The target was sporulation protein YqfC from Bacillota: MMFSFLKKKKADNRELYRRIDKKPLKYVTERDLETYVESVIGKEGRINIYDDEIAIYCNGTEVFRCKLDGADIGELMSMEGAVLKGVDIKTGKTRSIVAYYKYYRKV

The starting antibody Fv, numbered sequentially along each chain, was: VH: EVQLVQSGGGLVKPGGSLRLSCAASGITLSNNFMSWVRQAPGKGLEWVSVILNSGRTFYADSVKGRFTISRDNSKNTLYLQMNSLRAEDTAVYYCARRSGEILSTMALDYWGQGTLVTVSS VL: DIQMTQSPSSLSASVGDRVTITCRASQSIYFFLNWYQQKPGKAPKLLIYAADYLESGVPSRFSGSGSETEFTLTISSLHPDDFATYYCQQGYGGLPLTFGQGTKVEIK

Here is the predicted structure of the unmutated complex.
Amino acid sequence: MMFSFLKKKKADNRELYRRIDKKPLKYVTERDLETYVESVIGKEGRINIYDDEIAIYCNGTEVFRCKLDGADIGELMSMEGAVLKGVDIKTGKTRSIVAYYKYYRKV
Amino acid sequence: EVQLVQSGGGLVKPGGSLRLSCAASGITLSNNFMSWVRQAPGKGLEWVSVILNSGRTFYADSVKGRFTISRDNSKNTLYLQMNSLRAEDTAVYYCARRSGEILSTMALDYWGQGTLVTVSS
Amino acid sequence: DIQMTQSPSSLSASVGDRVTITCRASQSIYFFLNWYQQKPGKAPKLLIYAADYLESGVPSRFSGSGSETEFTLTISSLHPDDFATYYCQQGYGGLPLTFGQGTKVEIK
């Protein structure tokens, strides 16, 4: 049953979105899609989730925004950050962003 | 349990060739970045080469054109083909995995036991 | 290439001592700094990644700090198992990966 699977996926993502929304960030990096080498693109940031979009800000400047639909979003296993891969709304290019939390506890 | 078991070292004369092997278990090599790192006797660590999960390869300038990193996905085994060997290539060679959980730092979280290569007349 | 310089090159210490090792980068590497422990005849073992994140299974007496160009590895109370050589390694800016020259911690 297709509706059953869609509801479950949506519910799983809601918990993730609650955990990461409004998180303060110490660093934001962009990961090269081919080599996975990261460059720092901002400091002192924040993740904001809106109705259908997710955005990353650094010092009040938006550095990334994409639609939630079609994005690949997850947390690192040690809970030190979030990985976001999606199509940048402004440029139409796929970008991979790593958002490192300012506060975390390693378990 | 992740294990990287190395073989293929030994004594070789300058100008000779040698192939090192690193057999993996507990991880799939084609899903990982795999590196070779060497350590000359009594010296520090030197990165040699990496193969990405895509199959793209990179080399240190000191070995470029002489060494070839490769993998055999069906045997889950990493290789380093070393040609035109020189005395300064004498070292313990380690294979190592880049940590997938630490994407930004290029940390090497699993290492093989090391294989000694001696290049001497 | 980014050069990594460790200090001291070696030190002698007693069990229970607090040990501090410093690593300096030739340019900013932000937090992209890893620490390894290596015992004679053994492969290096990852201790700390991303400057201050402790690798799973590493004792809590090990800690890392620093950012940009200056980083520190601290062992709060030295154990017999901690006599080894320690290496820092940078992973910023791609390849090559570069290591510090090592710090040998010896029993006094």
């Amino acid at each position: 049953m297709m509706f059953s699977f869609l509801k479950k996926k949506k519910a799983d993502n809601r918990e993730l979105y609650r955990r990461i929304d409004k998180k303060p960030l110490k660093y934001v990096t962009e990961r090269d899609l081919e080599t996975y080498v990261e460059s720092v693109i901002g400091k002192e940031g924040r993740i904001n989730i809106y109705d259908d979009e997710i955005a990353i800000y650094c010092n009040g400047t938006e550095v990334f925004r994409c639609k939630l639909d079609g994005a690949d979003i997850g947390e690192l296993m040690s809970m030190e950050g979030a990985v976001l891969k999606g199509v940048d709304i402004k440029t139409g290019k796929t970008r991979s962003i790593v958002a490192y939390y300012k506060y975390y506890r390693k378990v | 349990e992740v294990q990287l078991v190395q073989s293929g070292g030994g004594l070789v004369k300058p100008g000779g060739s040698l192939r090192l092997s690193c057999a993996a278990s507990g991880i799939t090599l084609s899903n990982n970045f795999m590196s070779w790192v060497r350590q000359a006797p009594g010296k520090g660590l030197e990165w040699v080469s990496v193969i990405l999960n895509s199959g793209r390869t990179f080399y240190a300038d000191s070995v470029k054109g002489r060494f070839t990193i490769s993998r055999d996905n069906s045997k889950n085994t990493l290789y380093l083909q070393m040609n035109s060997l020189r005395a300064e290539d004498t070292a313990v060679y380690y294979c190592a995995r880049r940590s997938g959980e630490i994407l930004s730092t290029m940390a090497l979280d699993y290492w093989g036991q090391g294989t000694l290569v001696t290049v001497s007349s | 290439d980014i050069q990594m310089t460790q200090s001291p090159s070696s030190l002698s210490a007693s069990v229970g001592d607090r040990v501090t090792i410093t690593c300096r980068a030739s340019q900013s590497i932000y937090f992209f700094l890893n620490w390894y422990q290596q015992k004679p005849g053994k492969a290096p073992k990852l201790l700390i990644y991303a400057a201050d994140y402790l690798e799973s299974g590493v004792p809590s007496r090990f800690s890392g700090s620093g950012s940009e160009t200056e980083f520190t590895l601290t062992i709060s109370s030295l154990h017999p198992d901690d006599f080894a050589t320690y290496y820092c390694q940078q992973g910023y800016g791609g390849l090559p990966l570069t290591f510090g020259q090592g710090t040998k911690v010896e029993i006094k």

All structures and binding effects here were computed, and only experiments could confirm them.

In round 1, the heavy R56->Q/L103->R variant was built from the starting design and was predicted to be the weaker binder. It removed a positive charge from CDR-H2 and put one in place of a hydrophobic side chain in CDR-H3. Neither design could be placed reliably on the target, so contacts offered no explanation. The start remained the reference, the best design so far.

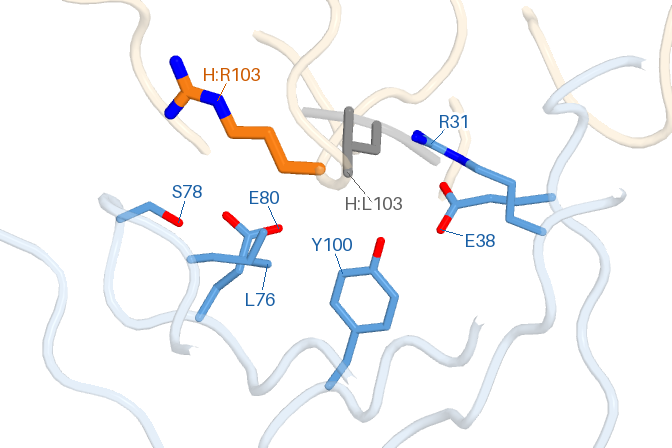
Heavy L103->R is shown near target R31, L76 and E80, with the old side chain in gray, the new one in orange and target residues in blue. Throughout, dashed lines are the polar contacts of just the one model drawn; only those that persist from model to model count as bonds in the text.

Introducing heavy S104->D in round 2 lowered predicted binding. A small, neutral hydroxyl in CDR-H3 became a charged carboxylate, but the binding mode was still uncertain and the cost could not be traced to any target residue.

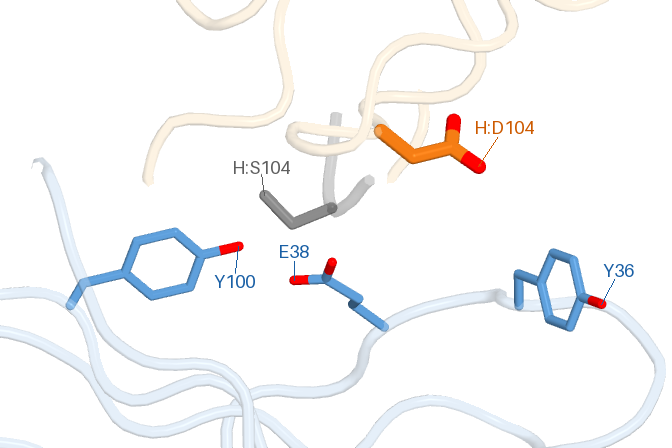
Heavy S104->D is shown with target Y36, E38 and Y100.

In the round 3 model, heavy F58->L appeared to leave the antibody better at binding the target. With leucine replacing this CDR-H2 ring, the complex took on a defined arrangement. The leucine itself made no consistent contact with the target, so the benefit may have been indirect. This variant became the reference.

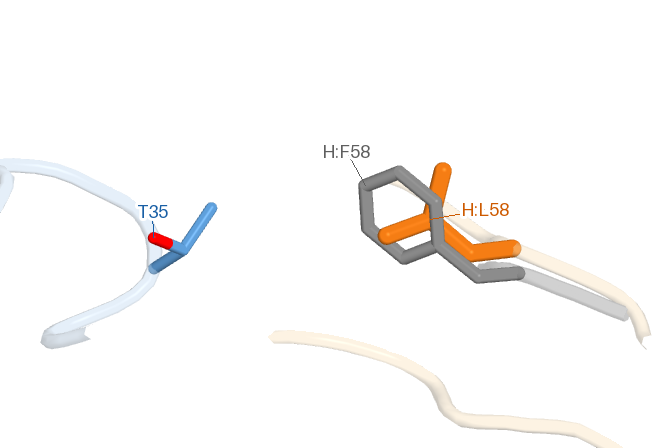
Heavy F58->L is shown with target T35.

Modeling in round 4 suggested that light Y53->D loosened binding relative to the new reference. The CDR-L2 tyrosine had rested against target S78, E80 and Y104, whereas the variant had no dependable placement. Aspartate removed the ring and would have brought a negative charge near target E80, both plausible penalties.

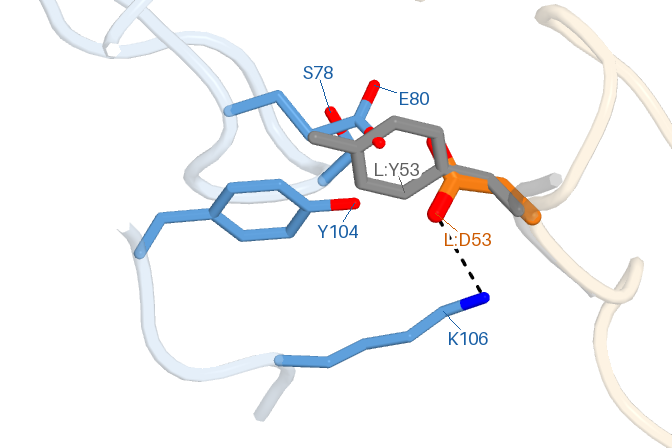
Light Y53->D is shown with target S78, E80, Y104 and K106.

Round 5 built heavy L52->K/light Y53->F from the reference, giving a much weaker predicted binder. Heavy L52 in CDR-H2 had lain against target E34 and T35, and light Y53 against target S78, E80 and Y104. Although lysine might seem a good partner for glutamate, and phenylalanine kept the ring, the complex became poorly defined. The two effects could not be separated.

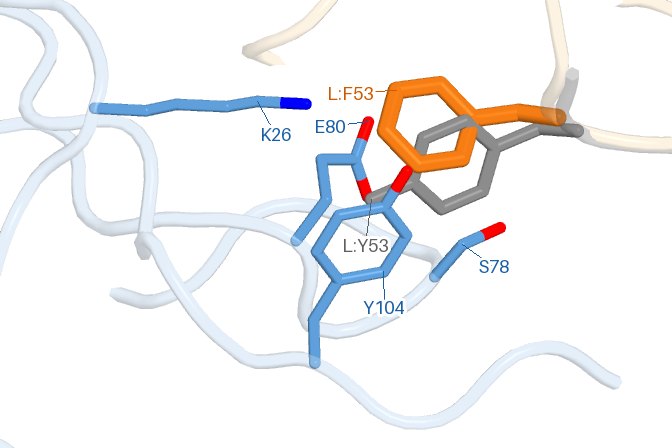
Light Y53->F is laid onto the earlier design's pose, beside target S78, E80 and Y104.

Introducing light F31->L/D52->Y in round 6 reduced computed binding. Light F31 in CDR-L1 had met the rings of target Y27 and Y100. Light D52 in CDR-L2 had formed a hydrogen bond to target Y104 and a salt bridge with target K106. The variant's position was uncertain, and losing either the aromatic packing or the charge pair could have contributed.

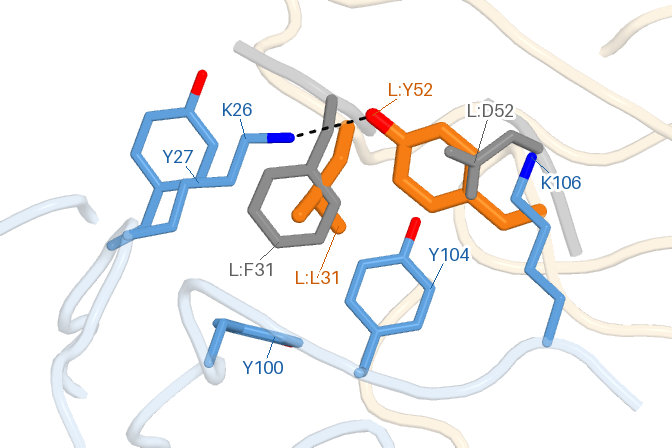
Light F31->L/D52->Y is shown with target Y27, Y100, Y104 and K106.

In the round 7 model, light Y92->F appeared to leave the antibody far worse at binding. This CDR-L3 tyrosine had packed against target S39 and hydrogen-bonded to the backbone of target V40, both strand residues. Phenylalanine lacks only the hydroxyl, yet no convincing complex emerged, suggesting that this group anchored the loop to the strand.

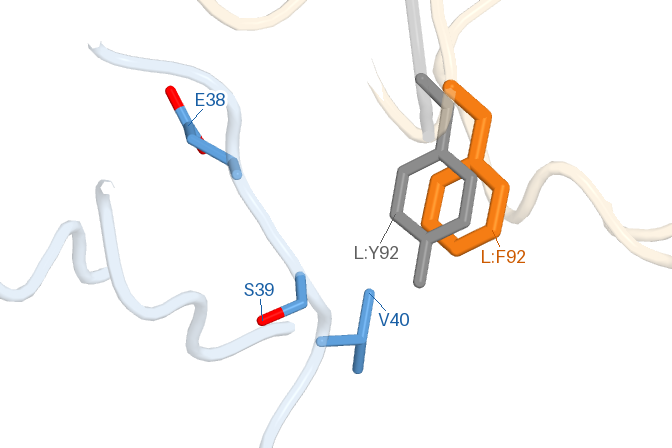
Light Y92->F is shown with target E38, S39 and V40.

The calculation for round 8 suggested that heavy L52->S greatly loosened binding. The leucine's fit against the target loop at E34 and T35 gave way to an unresolved binding mode. Serine was probably too short and polar to cover that surface. A preference for a nonpolar side chain would also fit the lysine variant in round 5.

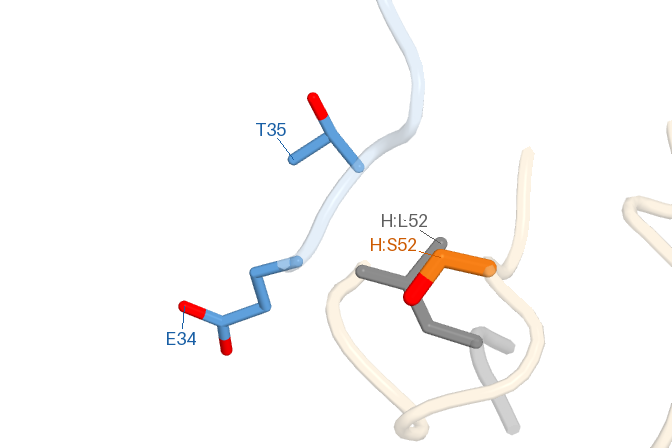
Heavy L52->S is shown with target E34 and T35.

The light Y49->I variant of round 9 was predicted to bind about as strongly as the reference. This framework tyrosine had hydrogen-bonded to target S78, while isoleucine found no lasting partner. The bond from light D52 to target Y104 also disappeared, so neither bond seemed essential. The substitution was not carried forward.

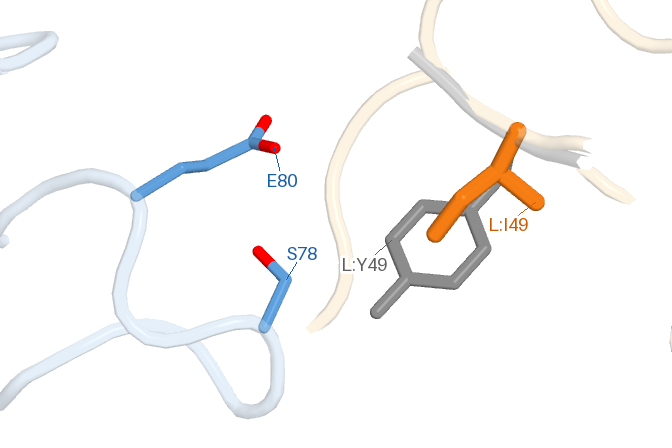
Light Y49->I is shown with target S78 and E80.

Introducing heavy E101->Y/light F31->D in round 10 sharply lowered predicted binding. Heavy E101 in CDR-H3 had made a backbone hydrogen bond to target R31, and had both bonded to and leaned on target Y36. The variant could not be positioned with confidence. Tyrosine may have crowded the heavy loop, or aspartate may have been a poor match for target Y27 and Y100, the aromatic partners of light F31.

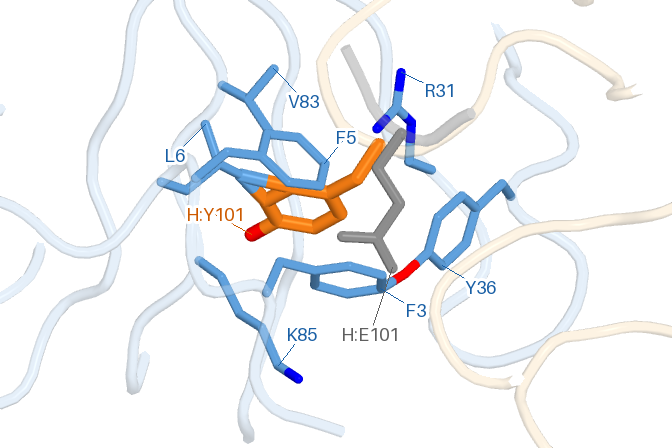
Heavy E101->Y is shown with target F5, R31, Y36 and V83.

In the round 11 model, heavy F33->Y/light F31->S appeared to make binding much worse. Heavy F33 in CDR-H1 had sat against target T35 and Y36, and the variant settled into no clear arrangement. The added hydroxyl may have lacked room, while serine gave up the ring facing target Y27 and Y100. Every replacement of light F31 so far had fared poorly, but always alongside another substitution.

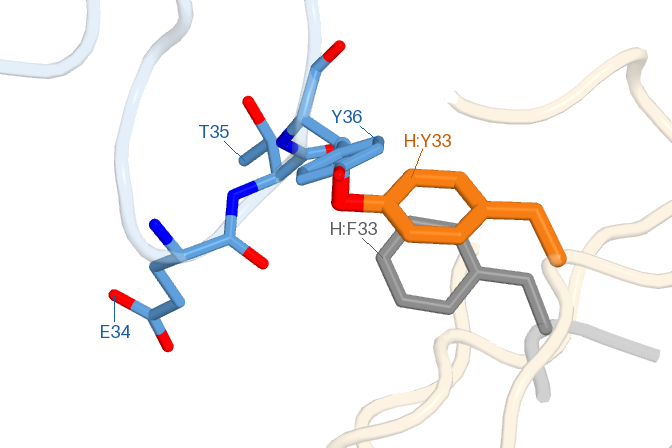
Heavy F33->Y is shown with target E34, T35 and Y36.

The modeled complex in round 12 suggested that heavy F33->I greatly tightened binding. Isoleucine kept the contact with target Y36 but not T35. In CDR-H3, heavy I102 traded target M77 for the strand residues V83 and V98, and heavy L103 came against target E80. The hydrogen bonds from light Y49 to target S78 and light D52 to target Y104 were lost, again seeming dispensable. The smaller, branched side chain may have let CDR-H3 seat better on a hydrophobic patch. This variant became the reference.

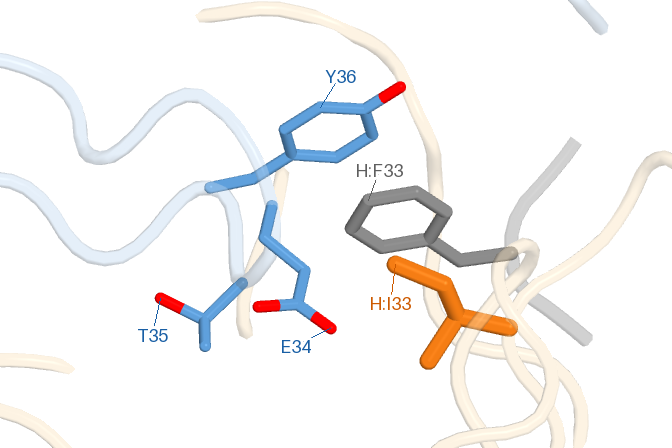
Heavy F33->I is shown with target E34, T35 and Y36.

Built from that reference in round 13, heavy E101->G was the weaker binder by prediction. The glutamate had by then been packing only against target M1, and glycine kept no regular contact. Heavy I102 also lost target V98, heavy T105 lost target Y36, and light Y92 lost its bond to the target V40 backbone. Glycine's flexibility may have unsettled CDR-H3 and, through it, the wider interface.

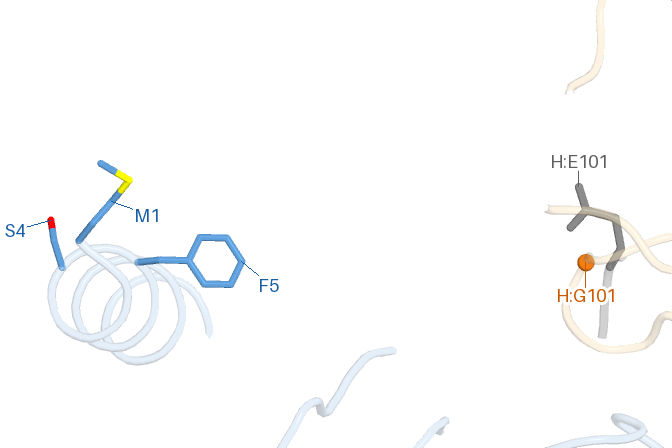
Heavy E101->G is shown with target M1, S4 and F5.

Introducing heavy R56->M in round 14 cut computed binding severely. The CDR-H2 arginine had only grazed target E34, yet with methionine the antibody had no reliable orientation. So slight a contact did not explain so large a loss, although longer-range attraction between arginine and glutamate may have mattered. The round 1 variant had also lacked this arginine.

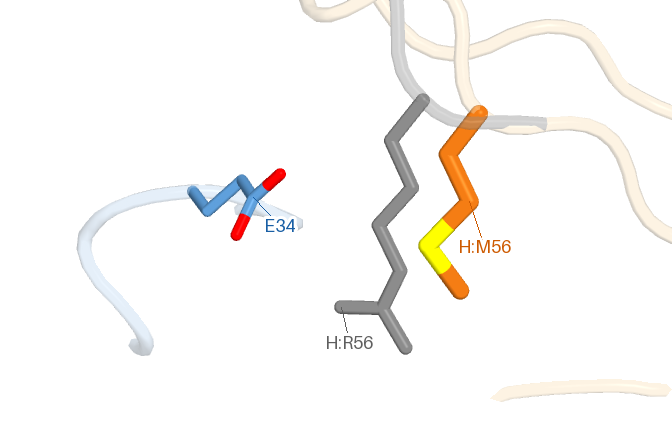
Heavy R56->M is shown with target E34.

In the round 15 model, heavy E101->G/light G94->F appeared to leave the antibody far worse at binding. Heavy E101 had contacted target M1, and light G94 in CDR-L3 had just brushed target V37, but the variant's contacts could not be assigned. Since the heavy substitution alone had cost less, phenylalanine probably added to the damage, through its bulk or by restricting a turn that needed glycine.

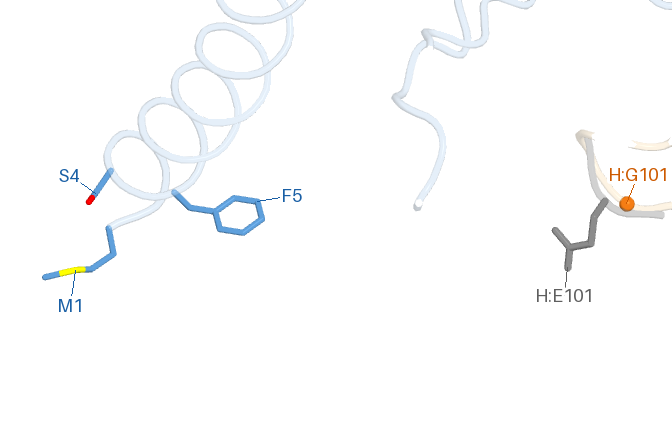
Heavy E101->G, one substitution of the pair, is shown with target M1, S4 and F5.

Modeling in round 16 suggested that light Y53->D, now on the updated reference, loosened binding drastically. Here the tyrosine had lain against target E80 and K106 and hydrogen-bonded to target Y104. Aspartate again left the complex ill defined. The penalty was larger than in round 4, perhaps because the shifted interface depended more on this tyrosine.

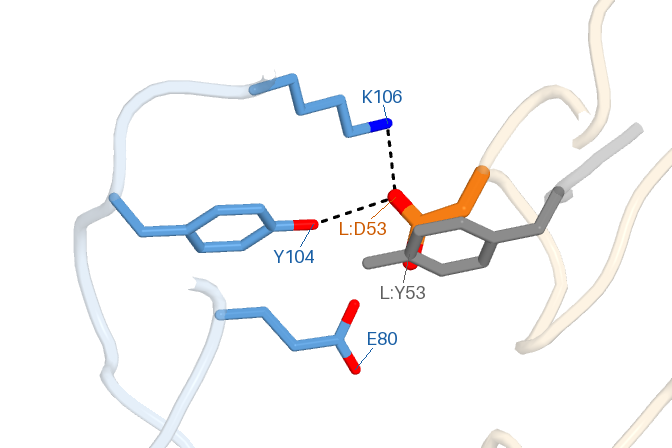
Light Y53->D is shown with target E80, Y104 and K106.

In round 17, the heavy G100->I/I102->V variant was built from the reference and was predicted to be the stronger binder. Heavy G100 had only skimmed target M1 and R31, whereas isoleucine packed against target Y36 and made a backbone hydrogen bond to R31. At heavy position 102, the shorter valine kept target R31, L76 and V98, gave up F5 and V83, and gained target Y100. Heavy T105 exchanged its packing on target Y36 for a hydrogen bond to that residue's backbone, and heavy L103 left target E80. Added nonpolar surface and a stiffer CDR-H3 may have helped, though neither substitution was tested alone. Both entered the reference.

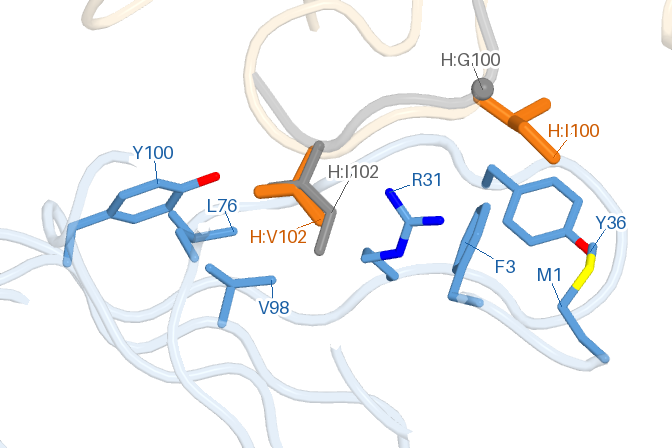
Heavy G100->I/I102->V is shown with target R31, Y36, L76, V98 and Y100.

Introducing light D52->S in round 18 left predicted binding essentially intact. The aspartate's salt bridge with target K106 dwindled to a marginal contact from serine. This charge pair apparently contributed little, as is common where water competes for both partners. The reference was kept.

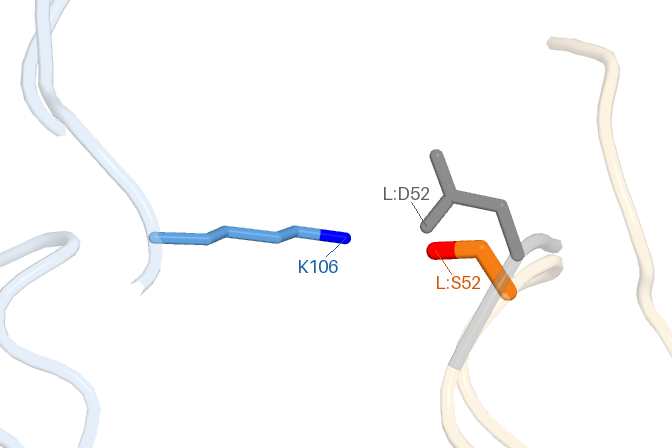
Light D52->S is shown with target K106.

The best design overall came from round 17 and carried heavy F33->I/F58->L/G100->I/I102->V with an unchanged light chain: VH: EVQLVQSGGGLVKPGGSLRLSCAASGITLSNNIMSWVRQAPGKGLEWVSVILNSGRTLYADSVKGRFTISRDNSKNTLYLQMNSLRAEDTAVYYCARRSIEVLSTMALDYWGQGTLVTVSS VL: DIQMTQSPSSLSASVGDRVTITCRASQSIYFFLNWYQQKPGKAPKLLIYAADYLESGVPSRFSGSGSETEFTLTISSLHPDDFATYYCQQGYGGLPLTFGQGTKVEIK

It was predicted to bind far better than the start, with moderate confidence in the modeled interface.

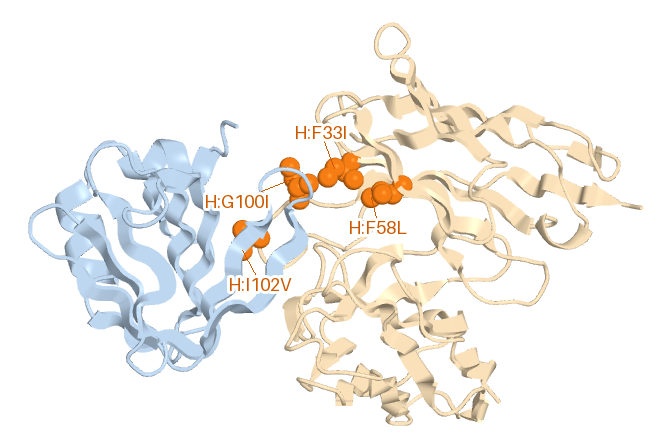
The whole final complex is shown with the target in pale blue, the binder in pale orange and side chains that differ from the start as orange spheres.

For the heavy chain, the predictions favored branched aliphatic side chains: I33 and I100 against target Y36, L52 against target E34, and V102 among target R31, L76, V98 and Y100. Heavy I100 and V102 were supported only as a pair, and heavy L58 helped without a steady contact. Polar groups completed this side, with heavy R56 and S54 engaging target E34, and heavy R98 and T105 bonding to the target backbone at T35 and Y36.

For the light chain, they favored keeping aromatic residues: Y92 with its hydroxyl at the target V40 backbone, Y53 against target E80 and K106, and, less certainly, F31 against target Y27 and Y100. Light Y49 tolerated isoleucine, and light D52 tolerated serine. The predictions argued against aspartate at light 53 or heavy 104, a small polar residue at heavy 52, loss of the positive charge at heavy 56, glycine at heavy 101 and, probably, a bulky side chain at light 94.